User: The target is a spore coat protein U (SCPU) domain-containing protein from Pseudomonadota.

Target sequence: MKTRNHVQRSFKFALASALALGGLVIGADSQAAQATGTFAVGGTVAAACTIEGTPLAFGETINALGGNVDATSVLTATCTNGSPYTIGLNAGATPGATVTTRQMTHSNGTARLNYTLSTIASGGVNWDDIGGTTVAGDTGNGAGQLFTVYGRIPSGQTSAIAGVYSDTITATIDF

Starting nanobody sequence: QVQLVESGGGLVQPGRSLRLSCAASGYTFTSGRRAWYRQAPGKQRELVASILNSGTAYYADSVKGRFTISRDNGKNTVYLQMNSLKPEDTAVYYCNVGAGGYWGQGTQVTVSS

The predicted pose of the binder on its target:
Amino acid sequence: MKTRNHVQRSFKFALASALALGGLVIGADSQAAQATGTFAVGGTVAAACTIEGTPLAFGETINALGGNVDATSVLTATCTNGSPYTIGLNAGATPGATVTTRQMTHSNGTARLNYTLSTIASGGVNWDDIGGTTVAGDTGNGAGQLFTVYGRIPSGQTSAIAGVYSDTITATIDF
Amino acid sequence: QVQLVESGGGLVQPGRSLRLSCAASGYTFTSGRRAWYRQAPGKQRELVASILNSGTAYYADSVKGRFTISRDNGKNTVYLQMNSLKPEDTAVYYCNVGAGGYWGQGTQVTVSS
Repeated sequence: MKTRNHVQRSFKFALASALALGGLVIGADSQAAQATGTFAVGGTVAAACTIEGTPLAFGETINALGGNVDATSVLTATCTNGSPYTIGLNAGATPGATVTTRQMTHSNGTARLNYTLSTIASGGVNWDDIGGTTVAGDTGNGAGQLFTVYGRIPSGQTSAIAGVYSDTITATIDF
Repeated sequence: QVQLVESGGGLVQPGRSLRLSCAASGYTFTSGRRAWYRQAPGKQRELVASILNSGTAYYADSVKGRFTISRDNGKNTVYLQMNSLKPEDTAVYYCNVGAGGYWGQGTQVTVSS
């Protein structure tokens, strides 16, 4: 409802000849009546997320006969404010590995080295794939939100041979 | 704010079916991961099924082929169709939204003759 359907609340007079005629100088709104209309303005902001990560490096001088070797990396999720999201980590690129049996592959293509990725602390709760039991996430705030990836090479891998081991993890963000 | 309400639980005989529902309210987005977990007496809570925003579904091995998770984003509701129920499916079933964020109160499913 609007300003002009109802009465103007004032008598305004242009003081002119009104009095000369008992005439009211009606300060007539020669500006006339007003009318208003409305039109809709709208749009939709779609939820969006990006995810980026730093490498997780266990180091160059791993002693597989020694104790556990721990390392971390950081994932940064940037999601639309208010959009909840979930982050899963796949099993990596090593054939036959699962999210609970992750392995890096030696540069010779055949030797393996076990490692784990955890959500809270090295050797802790496994970071599952996007459909799994234990995944990470938060609600977007329009800025980067940090998630530490906790890596561990468990001790006792006495069959590990010397050389370079690697794997590639795909992080998936579902929003 | 966010409330998850499970329904559809009950007592049924082995081999029968139940359909669980979980309606979400106060949640401003209809996207994101939905999941069903269950907890039997004396056991840890376990994932039963999850469904991504894309519609891709995942299942625990113990329920594959018998249970189906689905979602209706228009009603902000997730479902669990449970067929060929077995006594070992007896548990409280919880729905979950997000990564550990929002949980329902649970609905009891009892499979017994």

Model: All structures and binding outcomes here are computational predictions, and none has been measured.

User: The binder's Y58, in CDR2, rests against the target's G131. Does the Y58L variant represent an improvement in binding?

Model: No, a large predicted regression, so the starting design remains the running best. The variant has no reliable bound structure. A flat aromatic ring probably covers the exposed backbone of a glycine better than a branched leucine can.

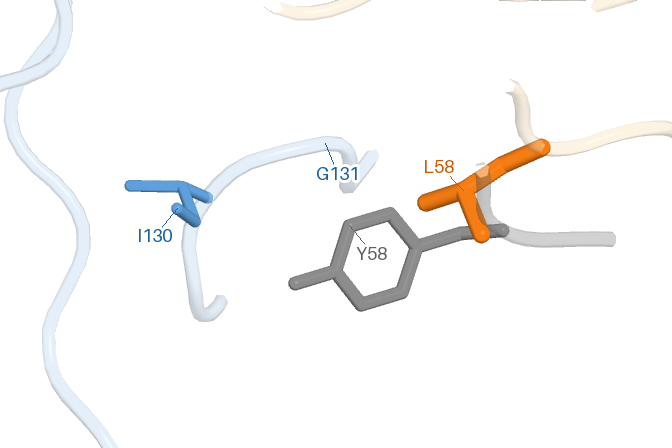
Y58L beside target I130 and G131, with the old side chain gray, the new one orange and target residues blue. Here and below, any dashes link polar atoms that lie close in one sampled model; the text goes by what most predictions agree on, which may be fewer bonds.

User: Binder N53, also in CDR2, lies against target F175 and hydrogen bonds to that residue's backbone, while its own backbone bonds to target D174. Which binds more tightly, the N53R variant or the running best?

Model: The N53R variant, by prediction, and it becomes the running best. R53 keeps both hydrogen bonds but loses the packing, and binder S31 gains a bond to the backbone of target F175. Arginine's positive charge may suit this spot, where the acidic D174 sits beside the end of the modelled chain.

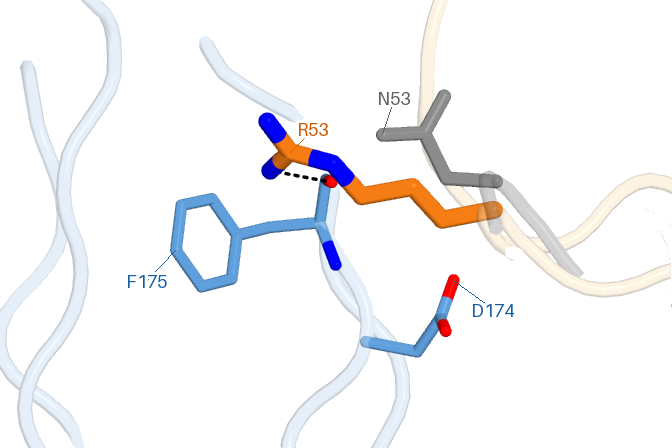
N53R beside target D174 and F175.

User: R53I replaces that arginine, bonded to target D174 and F175, and T56S changes a CDR2 residue with no stable target contact. Do they together give the target a stronger partner than the running best?

Model: No, a much weaker one is predicted, with no trustworthy placement on the target. Losing arginine's polar side chain is a plausible cause, but this variant cannot separate the two mutations.

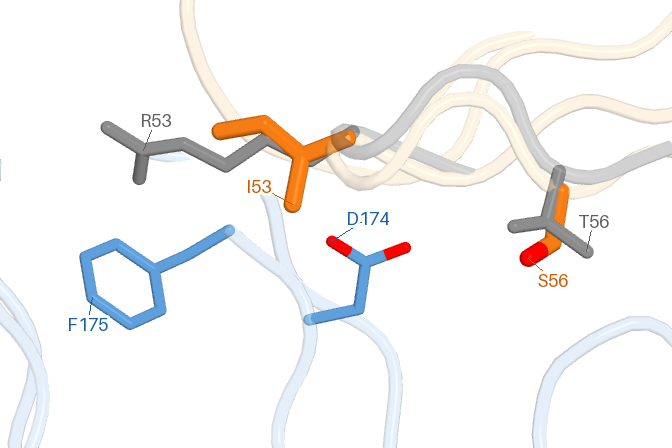
R53I and T56S, with target D174 and F175.

User: Binder G32, in CDR1, only grazes target D174 and F175. Does G32N improve binding?

Model: No, the prediction is a severe regression, and the bound arrangement is uncertain. The loop may need glycine's flexibility, or there may be too little room for asparagine.

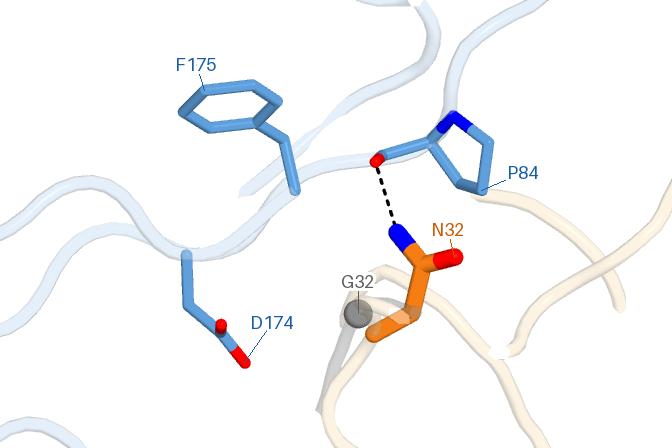
G32N near target P84, D174 and F175.

User: Y58K replaces the binder's ring on target G131 with lysine. Compared with the running best, which binds more tightly?

Model: The running best, by a wide predicted margin. The variant cannot be placed with confidence. Like leucine, lysine lacks the flat face that seems to suit this stretch of target backbone.

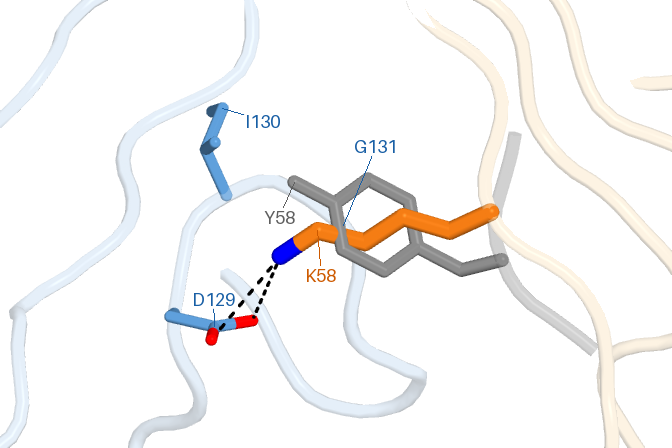
Y58K near target D129, I130 and G131.

User: Does R53I alone, at the binder position bonded to target D174 and F175, make a stronger partner?

Model: No, it is expected to be far weaker, again without a dependable pose. The loss therefore needs no help from T56S. Isoleucine's side chain offers neither charge nor hydrogen bonds, which probably matters at this polar site.

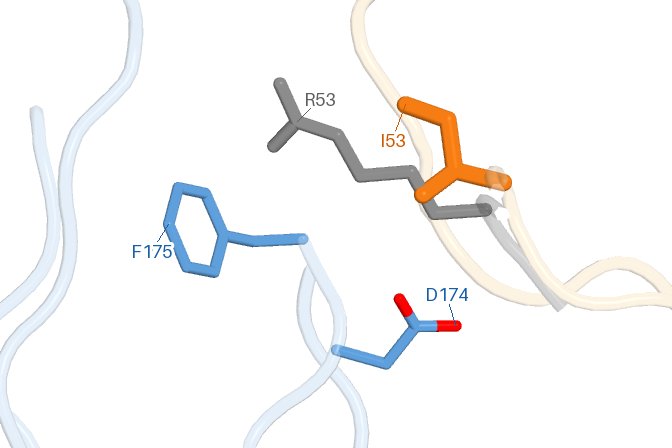
R53I beside target D174 and F175.

User: In CDR1, S31 bonds to the backbone of target F175, and G32 brushes target D174 and F175. Is S31M with G32N an improvement?

Model: No, a large computed regression, with no clear binding mode. G32N is already damaging alone and could account for this, so the effect of S31M remains unknown.

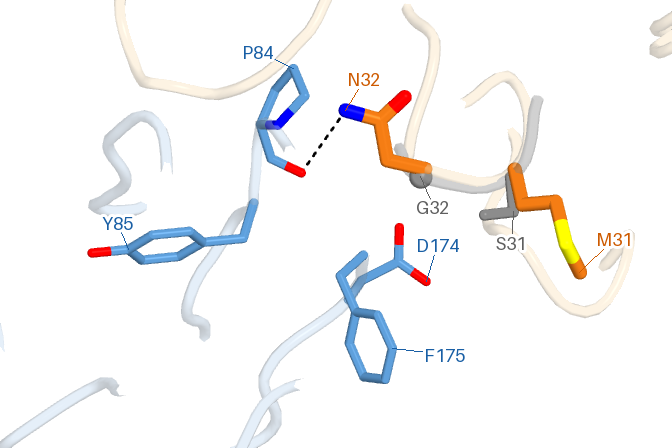
S31M and G32N near target P84, Y85, D174 and F175.

User: Binder Y58 covers target G131, while Y102 in CDR3 touches target P84 and T139 and hydrogen bonds to the latter. Which binds more tightly, the variant with Y58W and Y102L or the running best?

Model: The running best is predicted to bind far more tightly, and the variant's contacts are unresolved. Tryptophan may be too bulky, and leucine lacks tyrosine's hydroxyl for bonding to the target, but neither mutation can be singled out.

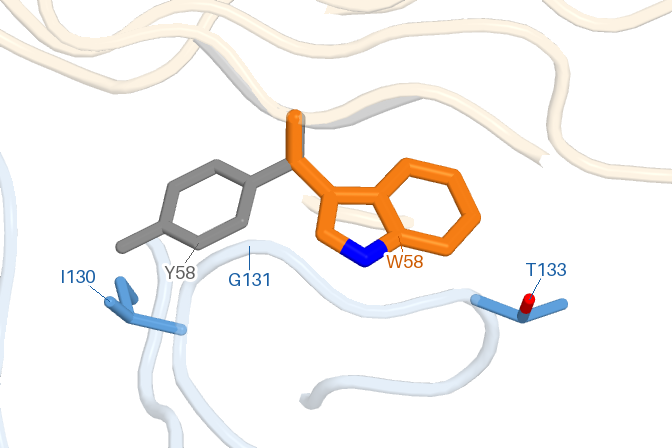
Y58W near target I130, G131 and T133, with the variant laid onto the earlier design's pose.

User: In CDR3, G98 skims target P84, Y85, T86, G137 and D138, and G101 has no lasting contact. Do G98A and G101A give the target a stronger partner?

Model: Yes, a much stronger one by prediction, and both join N53R in the running best. A98 packs against target P84 and D138, while A101 still makes no consistent contact. The bond from binder S31 to target F175 is lost. The methyl at 98 may fill a small gap, and either alanine could stiffen the loop, so the credit belongs to the pair.

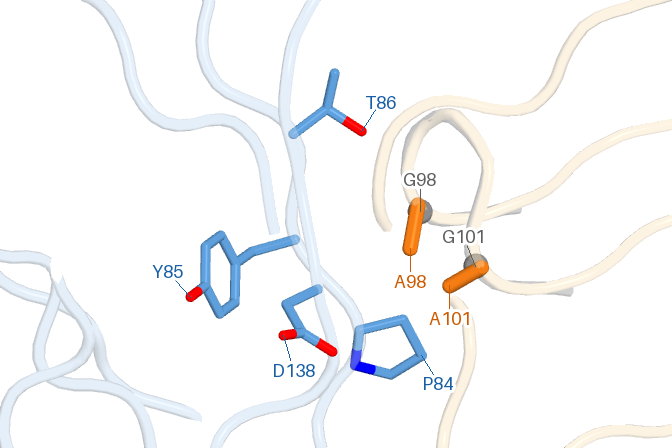
G98A and G101A, with target P84, Y85, T86 and D138.

User: S50 in CDR2 bonds to the backbone of target G131, and A99 in CDR3 sits against target V135 and A136. Does S50Y with A99G improve binding?

Model: No, a steep regression is predicted, and no convincing complex emerges. Tyrosine may crowd a site that fits serine, while glycine removes a packing methyl and may loosen the loop. Either could be responsible.

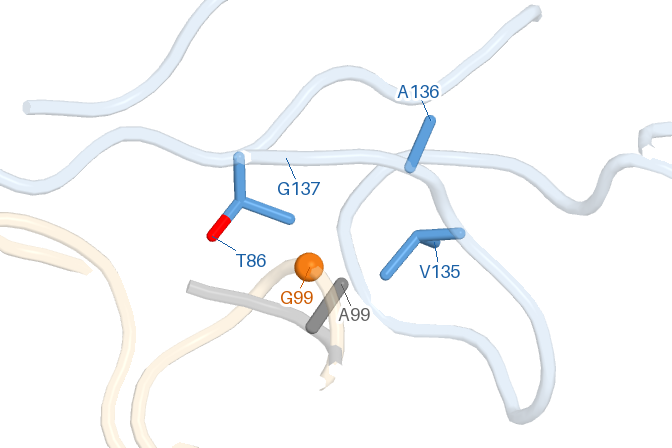
A99G near target T86, V135, A136 and G137, with the variant overlaid on the earlier design's pose.

User: Binder V97, in CDR3, leans on target P84. Compare the V97F variant with the running best: which binds more tightly?

Model: The running best, by a large computed margin. F97 holds no steady contact, and binder A98 loses its packing on target D138, although binder F29 and S31 now touch target G82 and F175, respectively. The ring is probably too large for valine's space and shifts the nearby loops.

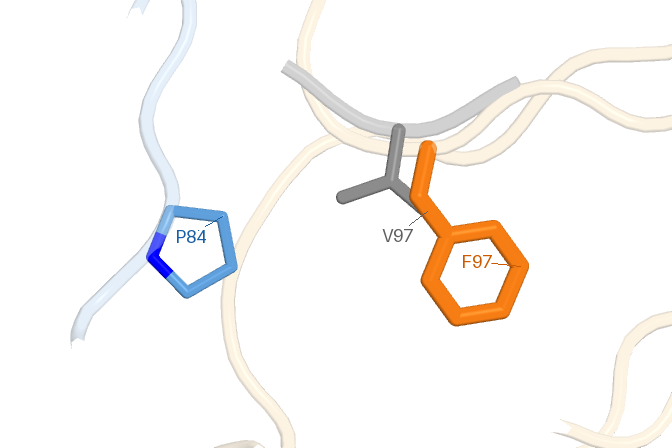
V97F beside target P84.

User: In CDR2, L52 packs against target I130 and D174, and R53 bonds to target D174 and F175. Do L52I and R53Q make a stronger partner?

Model: No, a far weaker one is expected. I52 keeps target I130 but loses D174, while Q53 keeps its backbone bond to target D174 but loses the bond to F175. Binder Y27 gains contact with target P84. A looser hold on the target's chain end is the likely cause, with each mutation's share unknown.

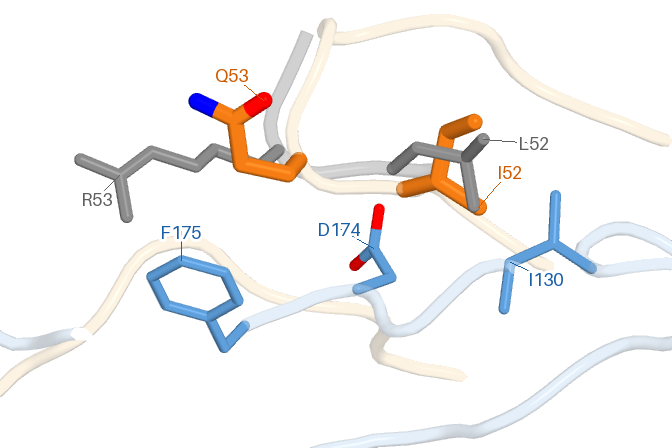
L52I and R53Q beside target I130, D174 and F175.

User: T28 in CDR1 touches target G82 and bonds to its backbone, and binder L52 contacts target I130 and D174. Is T28F with L52V an improvement?

Model: No, predicted binding is neither better nor worse, so the running best stands. F28 trades target G82 for P84, which binder Y102 also touches, and V52 keeps only target I130. Gains may offset losses, or packing from position 52 onto target D174 may be dispensable.

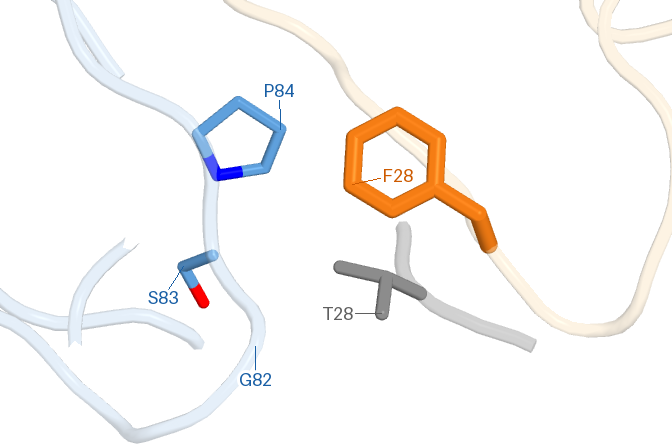
T28F near target G82, S83 and P84.

User: With A98 and A101 in place, binder R53 still bonds to target D174 and F175. Which binds more tightly, R53I on this background or the running best?

Model: The running best is strongly favored in the prediction. Here I53 has a defined position, packing against target D174 and keeping the backbone bond to it, but the bond to target F175 is gone. Nonpolar contact apparently cannot replace arginine's charge and hydrogen bonding.

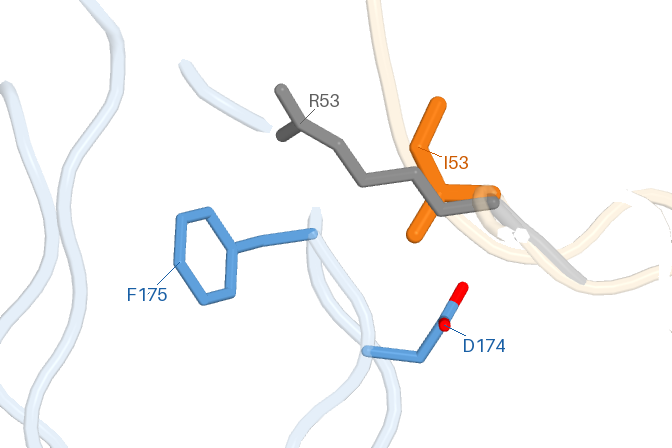
R53I with target D174 and F175.

User: T30 in CDR1 rests on target P84, and binder T56 has no stable contact. Do T30I and T56S give the target a stronger partner?

Model: Yes, a stronger one is predicted, and both mutations enter the running best. I30 only grazes target P84, and S56 has no persistent contact either. The contacts do not explain the gain, and neither mutation is isolated.

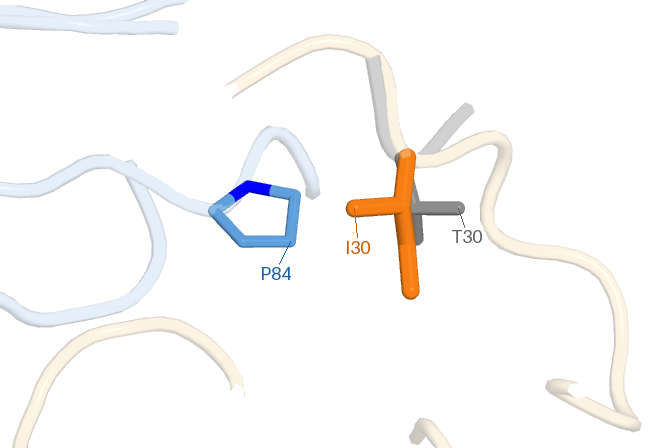
T30I beside target P84.

User: R33 in CDR1 packs against target T86 and V135, bonds to the backbones of target I130 and G132, and uses its own backbone to bond to target D174. Binder Y102 bonds to target T139. Does R33L with Y102S improve binding?

Model: No, a major predicted regression, with no reliable docking. Leucine cannot make arginine's side-chain hydrogen bonds, and serine is probably too short to reach target T139. Either loss, or both, may be the cause.

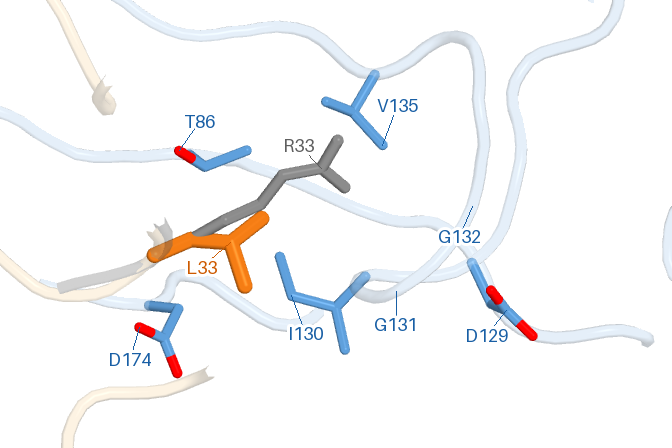
R33L near target T86, D129, I130, G131, G132, V135 and D174, with the variant laid onto the earlier design's pose.

User: Which design is best overall?

Model: The one carrying T30I, N53R, T56S, G98A and G101A. It is predicted to bind far better than the start, with a confidently modelled interface.

Final sequence: QVQLVESGGGLVQPGRSLRLSCAASGYTFISGRRAWYRQAPGKQRELVASILRSGSAYYADSVKGRFTISRDNGKNTVYLQMNSLKPEDTAVYYCNVAAGAYWGQGTQVTVSS

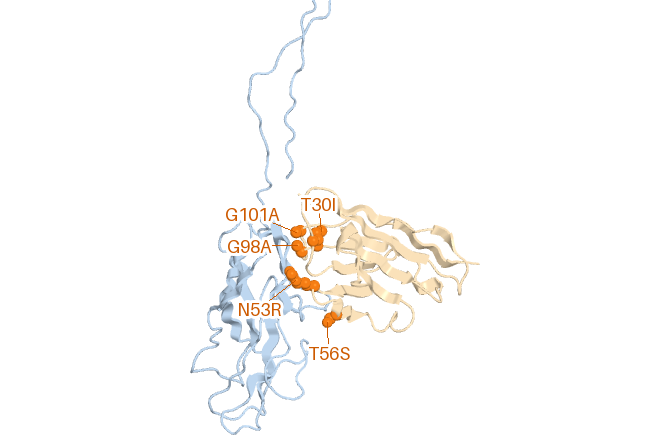
The whole final complex, with the target pale blue, the binder pale orange and side chains that differ from the start as orange spheres.

User: What does this target want from a binder?

Model: The predictions favor hydrogen bond donors facing the backbone of the target's I130 to T133 loop. Binder R33, S50 and framework Y37 supply them, while L52, Y58 and framework L47 pack against the loop. Tyrosine at 58 clearly outperforms leucine and lysine; the case for the others rests on contacts or paired mutations. At the target's D174 and F175, arginine is the preferred residue at binder position 53.

Around target P84, V135, A136 and D138, the predictions favor compact nonpolar side chains in CDR3, namely V97, A98 and A99, with binder Y102 reaching target T139. Binder I30, S56 and A101 come with improved variants, though their separate roles are unclear.

The changes to avoid are asparagine in place of binder G32, isoleucine at 53, loss of the ring at 58 and a bulky ring at 97. Overall, the predictions favor polar groups that meet the target's exposed backbone, supported by small, closely fitting side chains in CDR3.